Mutating a Nanobody Against a Putative Peroxiredoxin

The target was Putative Peroxiredoxin 1 from Oxymonadida: MALIPQTPAPPVISKAVINGTIKDFDMQAIIKKGNYFVLVFYPADFTFVCPTELRAFSEKAEDFRKLNCELAMCSTDSEHVHWKWISTPKEQGGLGPMNIPVVADRSQKICRSYGILPDDGYALRATFIIDTKNIIRHVSVNDGSVGRSVEEVLRLVEAFQYCDKHGEVCPAGWKKGKKTMKPTQDGLKEFVTEDPK

The starting nanobody, numbered sequentially along its chain, was: QVQLQESGGGLVQAGGSLRLSCTYSGQGVRILALGWFRQAPGKERETVATITVKTGFTQYADAVKGRFTISRDNAKDTVYLEMNSLKPEDTAVYYCASGSRSEDDDYSINWGQGTQVTVSS

Predicted starting complex, target first:
Amino acid sequence: MALIPQTPAPPVISKAVINGTIKDFDMQAIIKKGNYFVLVFYPADFTFVCPTELRAFSEKAEDFRKLNCELAMCSTDSEHVHWKWISTPKEQGGLGPMNIPVVADRSQKICRSYGILPDDGYALRATFIIDTKNIIRHVSVNDGSVGRSVEEVLRLVEAFQYCDKHGEVCPAGWKKGKKTMKPTQDGLKEFVTEDPK
Amino acid sequence: QVQLQESGGGLVQAGGSLRLSCTYSGQGVRILALGWFRQAPGKERETVATITVKTGFTQYADAVKGRFTISRDNAKDTVYLEMNSLKPEDTAVYYCASGSRSEDDDYSINWGQGTQVTVSS
């Protein structure tokens, strides 16, 4: 079963393709520098479908970095398969260049520790938002019929960071600039009377 | 190693429908995904619709969402593209493609020869 929020994120230490070259990758080292982390699992390289989602996350990498949030993608393919896929142009069915690390989980230890590895060895389409204390704050898993929204992930990161900083809760659908409330009975009363909607 | 053969292209009036078929085969290869791509004259080949073999996860280009449907018949080793509400902008050569893994863990993308779809205004 997938891990739930409020639990520590298991180690993500492996090889990854970073800026077109195979390098060592350590998610927890990045988190210790004061970063939130978004970890995006996908089933397999060379599937045609995953590239559009993965490119969408890659295109928004700088928007996440402005929030002190880093991204990476992960599947059970090797770093050499990742490299081949990234090196194949999209008009030839490849992924193309990526602005974020693509992590190899050839041993399946990472996917298994996150609880998103079915028996067939292909990771589920799962997204984890992990805070600066290495705590999972959000988990989503999409079935085969619906792709992931990068914009929703970005919104959630911003909302969690705002609430961390201010000790308040964000109501449903919150975006930066909208009203929040304190997690108390007095905070609820204050929120209801001050929001003119 | 993977061989793909498209069929079902032709001339159709705007607003009409076509169904493309692609039979696929390969010895010693596991097909992970199938897709339809298209190339109009003077343009780069672009993704139209894709489907994963294991889960049936589909994705569509924005320009064809709601009009085109990709499906697969595992018993016939065939992938289909149902094209409805066709527009002149859909005129292109349509290619079937596979993403596959060999027993030696070598990955490849294989292409059919293409079938012409022409939508008259």

All structures and binding outcomes here are computed predictions, with no measurements behind them.

The first mutant combined Ala97Trp and Gly99Ile in the binder's CDR3 loop. Ala97 had rested against target Phe48, while Gly99 grazed target Phe46 and Phe48. With these mutations, binding was predicted to weaken greatly, so the starting design was kept. No reliable bound structure emerged, perhaps because the two bulky side chains lacked room beside the target's rings.

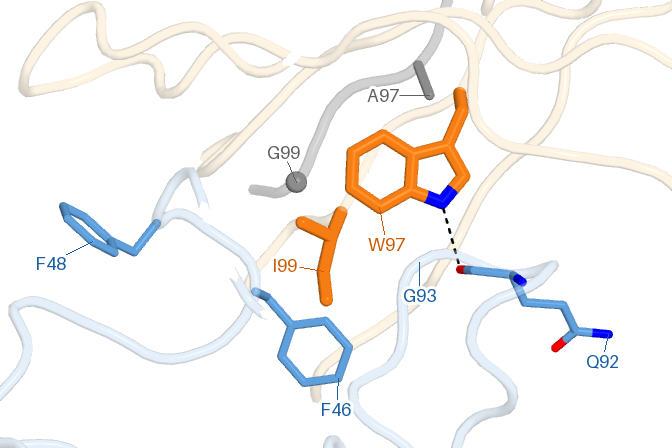
Ala97Trp and Gly99Ile near target Phe46 and Phe48, with old side chains gray, new ones orange and target residues blue. The close-ups each come from a single predicted structure, whose polar contacts are dashed; the text follows the consensus of the predictions, so the two can differ.

Thr50Leu and Gln59Leu altered CDR2, where Thr50 met target Phe48, and Gln59 touched target Val49 and hydrogen-bonded to target Thr52. This mutant was predicted to bind far more loosely and was dropped. It could not be placed on the target with confidence. Leucine's side chain cannot form glutamine's hydrogen bond, which may have contributed.

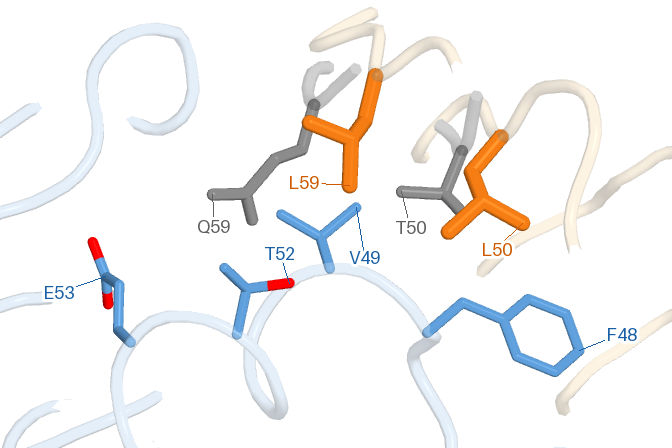
Thr50Leu and Gln59Leu beside target Phe48, Val49 and Thr52.

Ala33Gly in CDR1 came with Tyr107His in CDR3. Ala33 had contacted target Thr47 and Phe48. Tyr107 lay against target Phe46 and Val81, hydrogen-bonding to target Asp77 and, through the backbone, Lys84. The mutant performed far better than the start in prediction and became the best design so far. His107 kept all but the Asp77 bond, while Gly33 only brushed the target. Smaller residues may have eased crowding, though the contacts alone did not explain the gain.

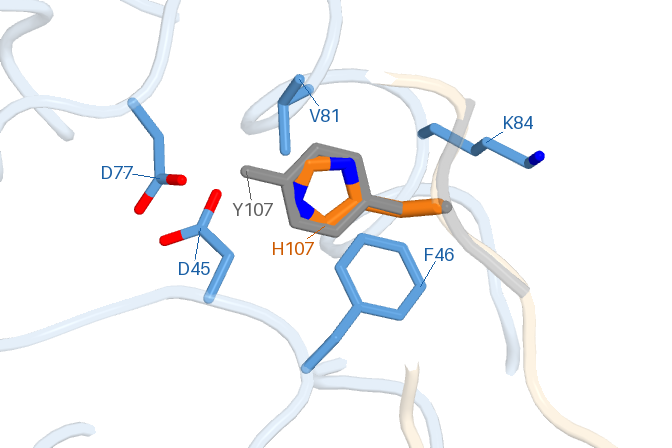
Tyr107His among target Phe46, Asp77, Val81 and Lys84.

Thr52Leu replaced a CDR2 residue touching target Val49, and His107Ala removed the ring lying against target Phe46 and Val81. The predicted effect was unfavorable, and neither was kept. Leu52 met target Thr47 instead, and binder Gln59 lost its hydrogen bond to target Thr52, while Ala107 retained histidine's partners. Disturbing CDR2 may have outweighed new contacts from binder Leu32 to target Tyr122 and binder Arg101 to target Asp77.

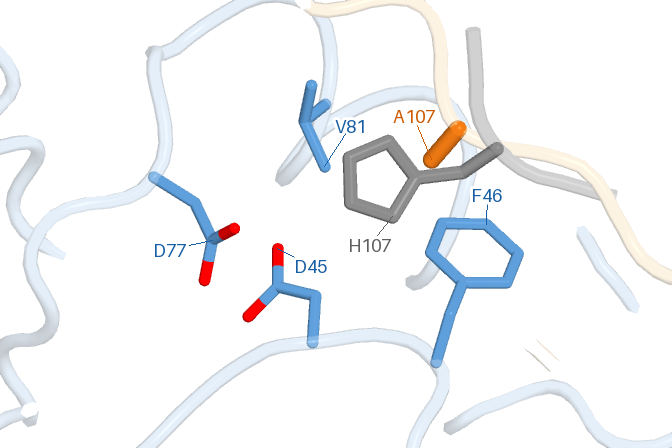
His107Ala near target Phe46, Asp77 and Val81.

Another mutant paired Thr52Leu, beside target Val49, with Leu32Ile, at a CDR1 position touching target Phe46. The pair made for a worse predicted binder and was set aside. Ile32 kept Phe46, both new residues reached target Thr47, and binder Lys54 met target Tyr122. Two setbacks sharing Leu52 suggested that it fitted poorly, although it was never tested alone.

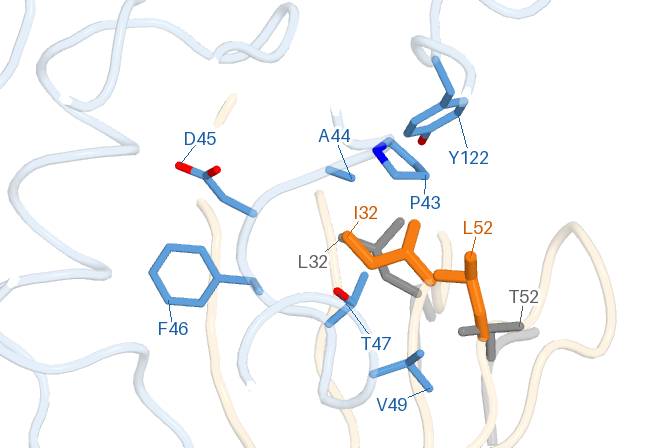
Leu32Ile and Thr52Leu with target Phe46, Thr47, Val49 and Tyr122.

Ser100Tyr and His107Pro changed CDR3, where Ser100 skimmed target Phe46 and His107 leaned on target Phe46 and Val81. This form was expected to grip less tightly and was rejected. Tyr100 gained no packing, while Pro107 kept histidine's contacts and also pressed on target Lys84. Binder Leu32 and Arg101 again reached target Tyr122 and Asp77, respectively. These contacts left the decline unexplained, though proline may have strained the loop.

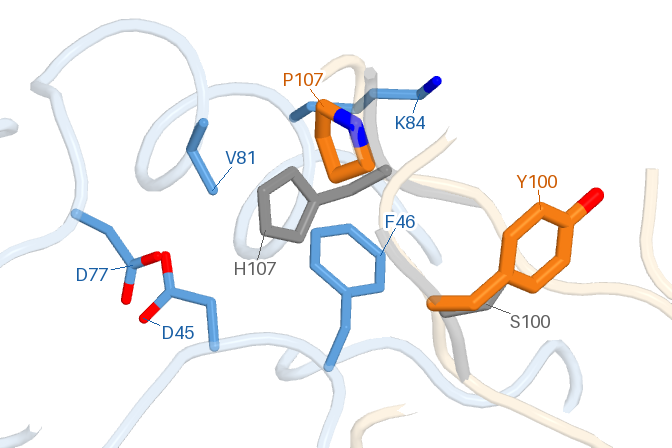
Ser100Tyr and His107Pro near target Phe46, Val81 and Lys84.

Gly33Asp was combined with Phe57Tyr in CDR2. Gly33 had grazed target residues 46 to 48, and Phe57 covered target Val49, Gly144, Ser145 and Val146. With both applied, binding was predicted to weaken sharply, and neither was retained. Yet Asp33 hydrogen-bonded to the target backbone at Phe48 and Val49, Tyr57 did so at Gly147, and further contacts appeared elsewhere. Burying aspartate's charge beside a hydrophobic patch probably cost more than those bonds repaid.

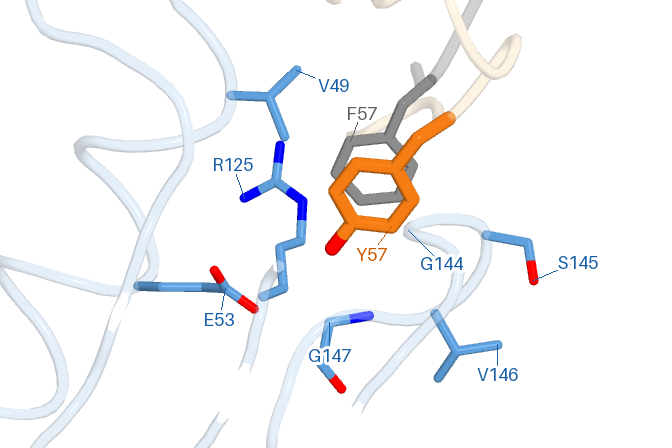
Phe57Tyr beside target Val49, Arg125 and Gly144 through Gly147.

Lys54Arg in CDR2 accompanied Ser108Asp in CDR3. Lys54 had formed a salt bridge with target Asp120, and Ser108 lightly touched target Phe46. The mutant was predicted to bind more tightly and became the best design so far. Arg54 kept the bridge and added packing against target Tyr122, plausibly because its flat guanidinium group suits an aromatic neighbor. Asp108 still only grazed Phe46, but its charge may also have helped.

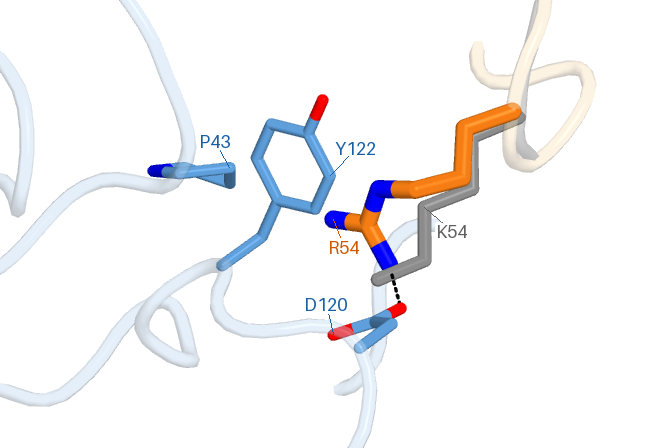
Lys54Arg with target Pro43, Asp120 and Tyr122.

Arg54Thr shortened the residue contacting target Asp120 and Tyr122, while Ile109Met changed a CDR3 residue nestled against target Phe46, Phe48 and Gly93. Predicted performance was far worse than for the best design so far, which stood. No dependable complex was obtained. Threonine cannot make the salt bridge, and flexible methionine may pack less snugly than isoleucine, so either could have been responsible.

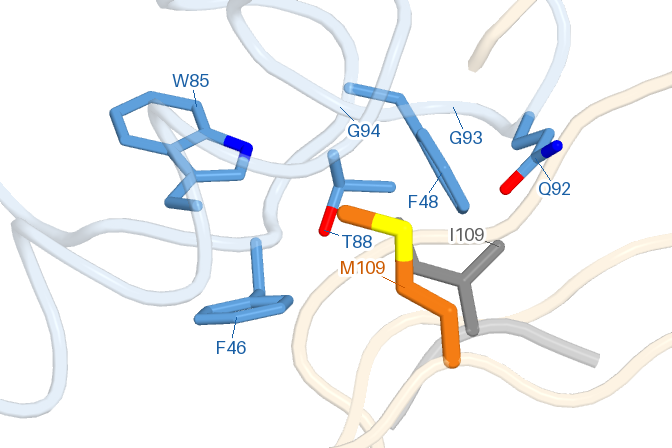
Ile109Met among target Phe46, Phe48 and Gly93.

Gly35Asn in CDR1 and Ala97Ser in CDR3 both faced target Phe48, which Gly35 brushed and Ala97 contacted more fully. The computed effect was strongly unfavorable, and the pair was discarded. Asn35 now pressed against the ring, Ser97 scarcely reached it, and binder Arg45 lost a hydrogen bond to the backbone of target Glu91. Polar groups probably made poor surroundings for the phenylalanine.

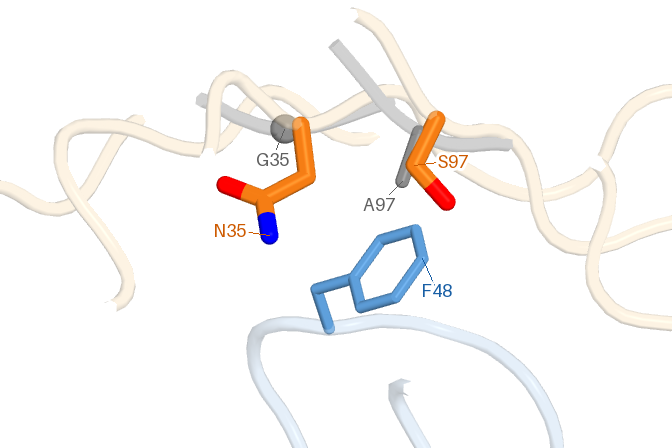
Gly35Asn and Ala97Ser around target Phe48.

Phe57Tyr was next paired with Asp106Gly in CDR3. Phe57 lay against target Val49, Arg125, Gly144 and Ser145, and Asp106 formed a salt bridge with target Lys84. The result was an essentially unchanged binder in prediction, and it was not adopted. Tyr57 kept the same partners, Gly106 had no lasting contact, and the binder's framework residue Phe37 reached target Gly93. The bridge seemed dispensable, and tolerance of Tyr57 pointed to Asp33 as the earlier problem.

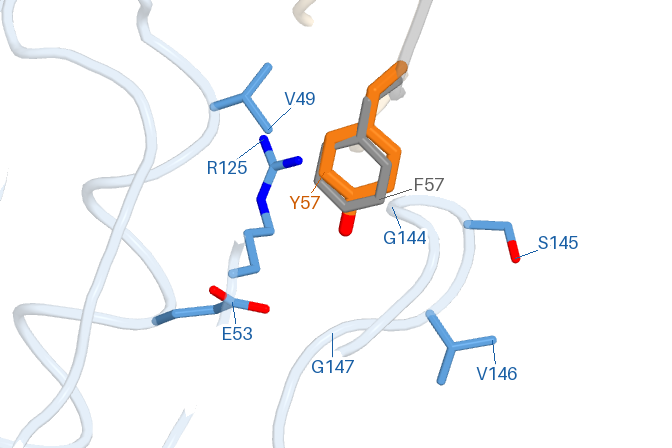
Phe57Tyr near target Val49, Arg125, Gly144 and Ser145.

Phe57Ala and Asp106Arg removed that same ring and reversed the charge facing target Lys84. This form was predicted to grip about as tightly, so the best design so far stayed. Ala57 only skimmed target Val49 and Gly144, Arg106 found no stable partner, and binder Thr52 lost touch with Val49. Apparently neither the ring nor the acid contributed much overall.

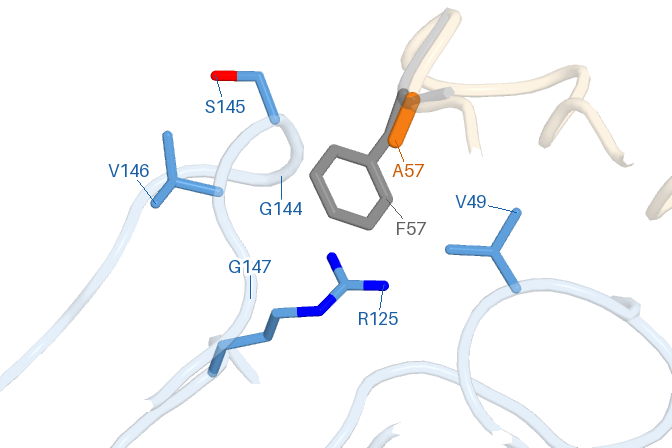
Phe57Ala near target Val49, Arg125 and Gly144.

Phe57Tyr, beside target Val49, was then combined with Ile109Pro, at the position touching target Phe46, Phe48 and Gly93. On making these mutations, binding was expected to weaken greatly, and they were dropped. No trustworthy binding arrangement was found. Because Tyr57 had been tolerated, proline was the likelier cause, perhaps through lost packing or a distorted backbone.

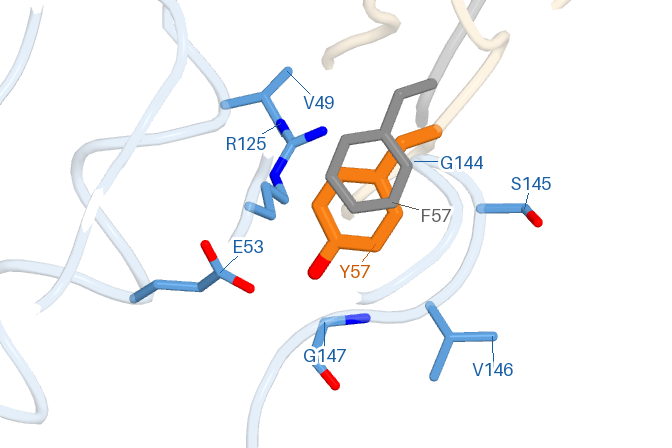
Phe57Tyr with target Val49, Arg125 and Gly144 through Gly147.

Ser98Asn and Asp106Glu changed CDR3 residues that respectively grazed target Phe48 and paired with target Lys84. The mutant was predicted to bind much like the best design so far and was not carried forward. Asn98 remained marginal, and Glu106 lost the salt bridge despite keeping its charge, again suggesting that this bridge mattered little.

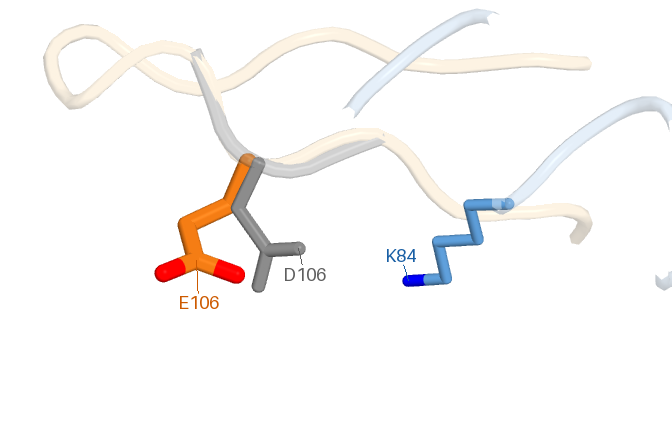
Asp106Glu beside target Lys84.

Gly35Ala added a methyl group where glycine had scarcely reached target Phe48, and Phe57Thr removed the ring covering target Val49, Arg125, Gly144 and Ser145. Together they made for a better predicted binder, which became the best design so far. Ala35 packed against Phe48, while Thr57 retained only Gly144. Binder Phe37 gained target Gly93, and binder Gln59 hydrogen-bonded to the backbone of target Val49. The methyl plausibly filled a small hydrophobic gap, although its effect was not isolated.

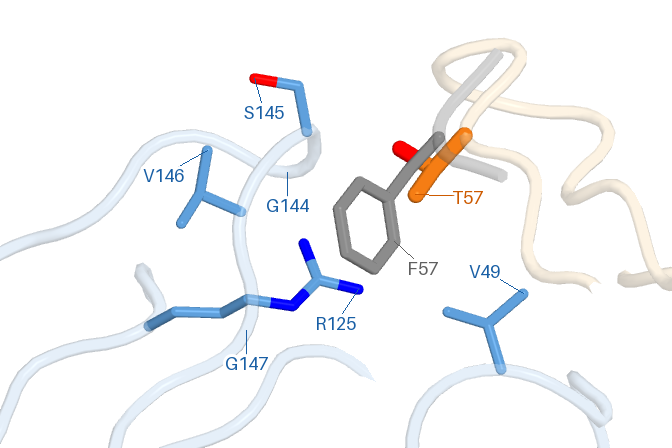
Phe57Thr near target Val49, Arg125, Gly144 and Ser145.

Thr52Glu and Ala97Ile replaced a residue touching target Val49 and one now only brushing target Phe48. The mutant performed on a par with the best design so far in prediction and was not kept. Glu52 formed a salt bridge with target Arg125, and Ile97 packed against Phe48. These and other gains may have been offset, since binder Arg54 came near the like-charged Arg125, and binder Leu32 and Phe37 lost target Phe46 and Phe48, respectively.

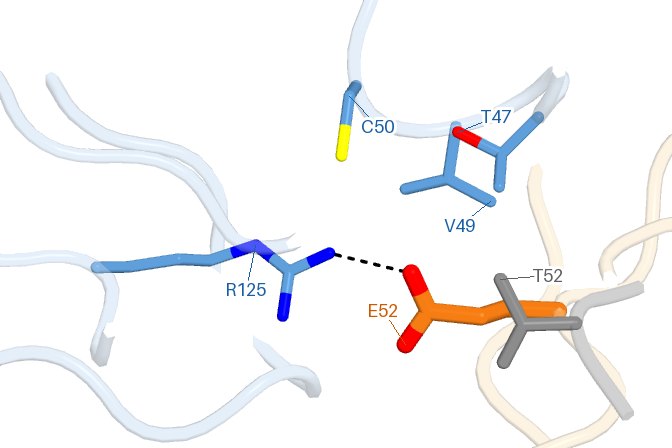
Thr52Glu with target Thr47, Val49 and Arg125.

Ala97Phe enlarged the residue grazing target Phe48, while Asp108Ile removed an acid that by now formed a salt bridge with target Lys84. The predicted effect was strongly unfavorable, and both were rejected. The binder's placement was uncertain. As with tryptophan, an aromatic ring at position 97 may have been too large, but losing the acid could also have mattered.

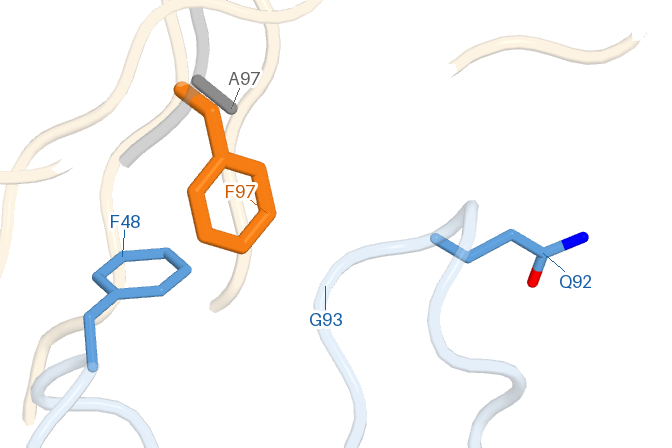
Ala97Phe near target Phe48, Gln92 and Gly93.

Arg101Asn accompanied Asp108Ile in CDR3, where Arg101 skimmed target Tyr122 and Asp108 paired with target Lys84. This form was predicted to grip far less tightly and was discarded. Asn101 made no persistent contact, Ile108 hardly reached Lys84, and binder Leu32 lost target Phe46. Two large losses sharing Ile108 suggested that the aspartate was valuable.

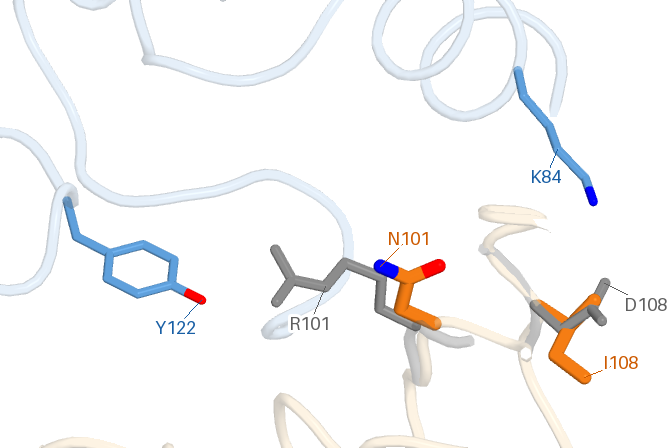
Arg101Asn and Asp108Ile with target Lys84 and Tyr122.

The best design overall carried Ala33Gly, Gly35Ala, Lys54Arg, Phe57Thr, Tyr107His and Ser108Asp. It had a confidently modelled interface and was predicted to bind far better than the start.

Its sequence was: QVQLQESGGGLVQAGGSLRLSCTYSGQGVRILGLAWFRQAPGKERETVATITVRTGTTQYADAVKGRFTISRDNAKDTVYLEMNSLKPEDTAVYYCASGSRSEDDDHDINWGQGTQVTVSS

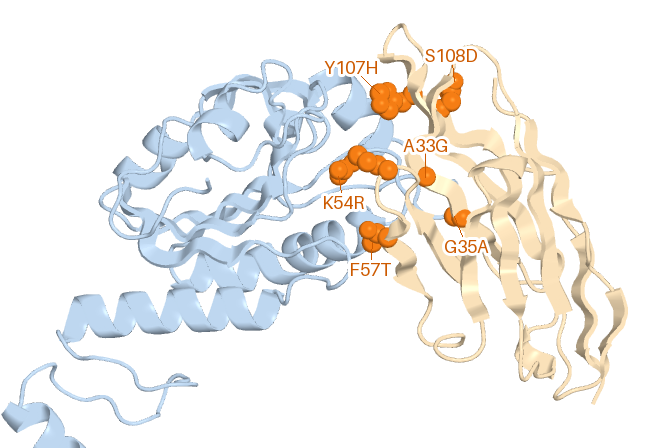
The whole final complex, with the target pale blue, the binder pale orange and side chains that differ from the start as orange spheres.

The predictions favored a close, largely nonpolar fit around the target loop bearing Phe46 and Phe48. Binder Leu32, His107 and Ile109 met the first ring, while Ala35, Phe37, Thr50 and Ile109 surrounded the second. Beside this core, binder Thr52 and Gln59 held target Val49, with glutamine also supplying hydrogen bonds. Complementary charges completed the interface, pairing binder Arg54, Asp105 and Asp108 with target Asp120, Arg106 and Lys84, respectively.

Because mutations came in pairs, preferences at single positions remained inferences. On the binder, the predictions favored glycine at 33, alanine at 35, arginine at 54, glutamine at 59, histidine at 107, aspartate at 108 and isoleucine at 109, with latitude at 57 and 106. They disfavored aromatic bulk at 97, leucine at 52, proline at 107 or 109, and charged or polar side chains at 33 and 35, even where these added contacts with the target.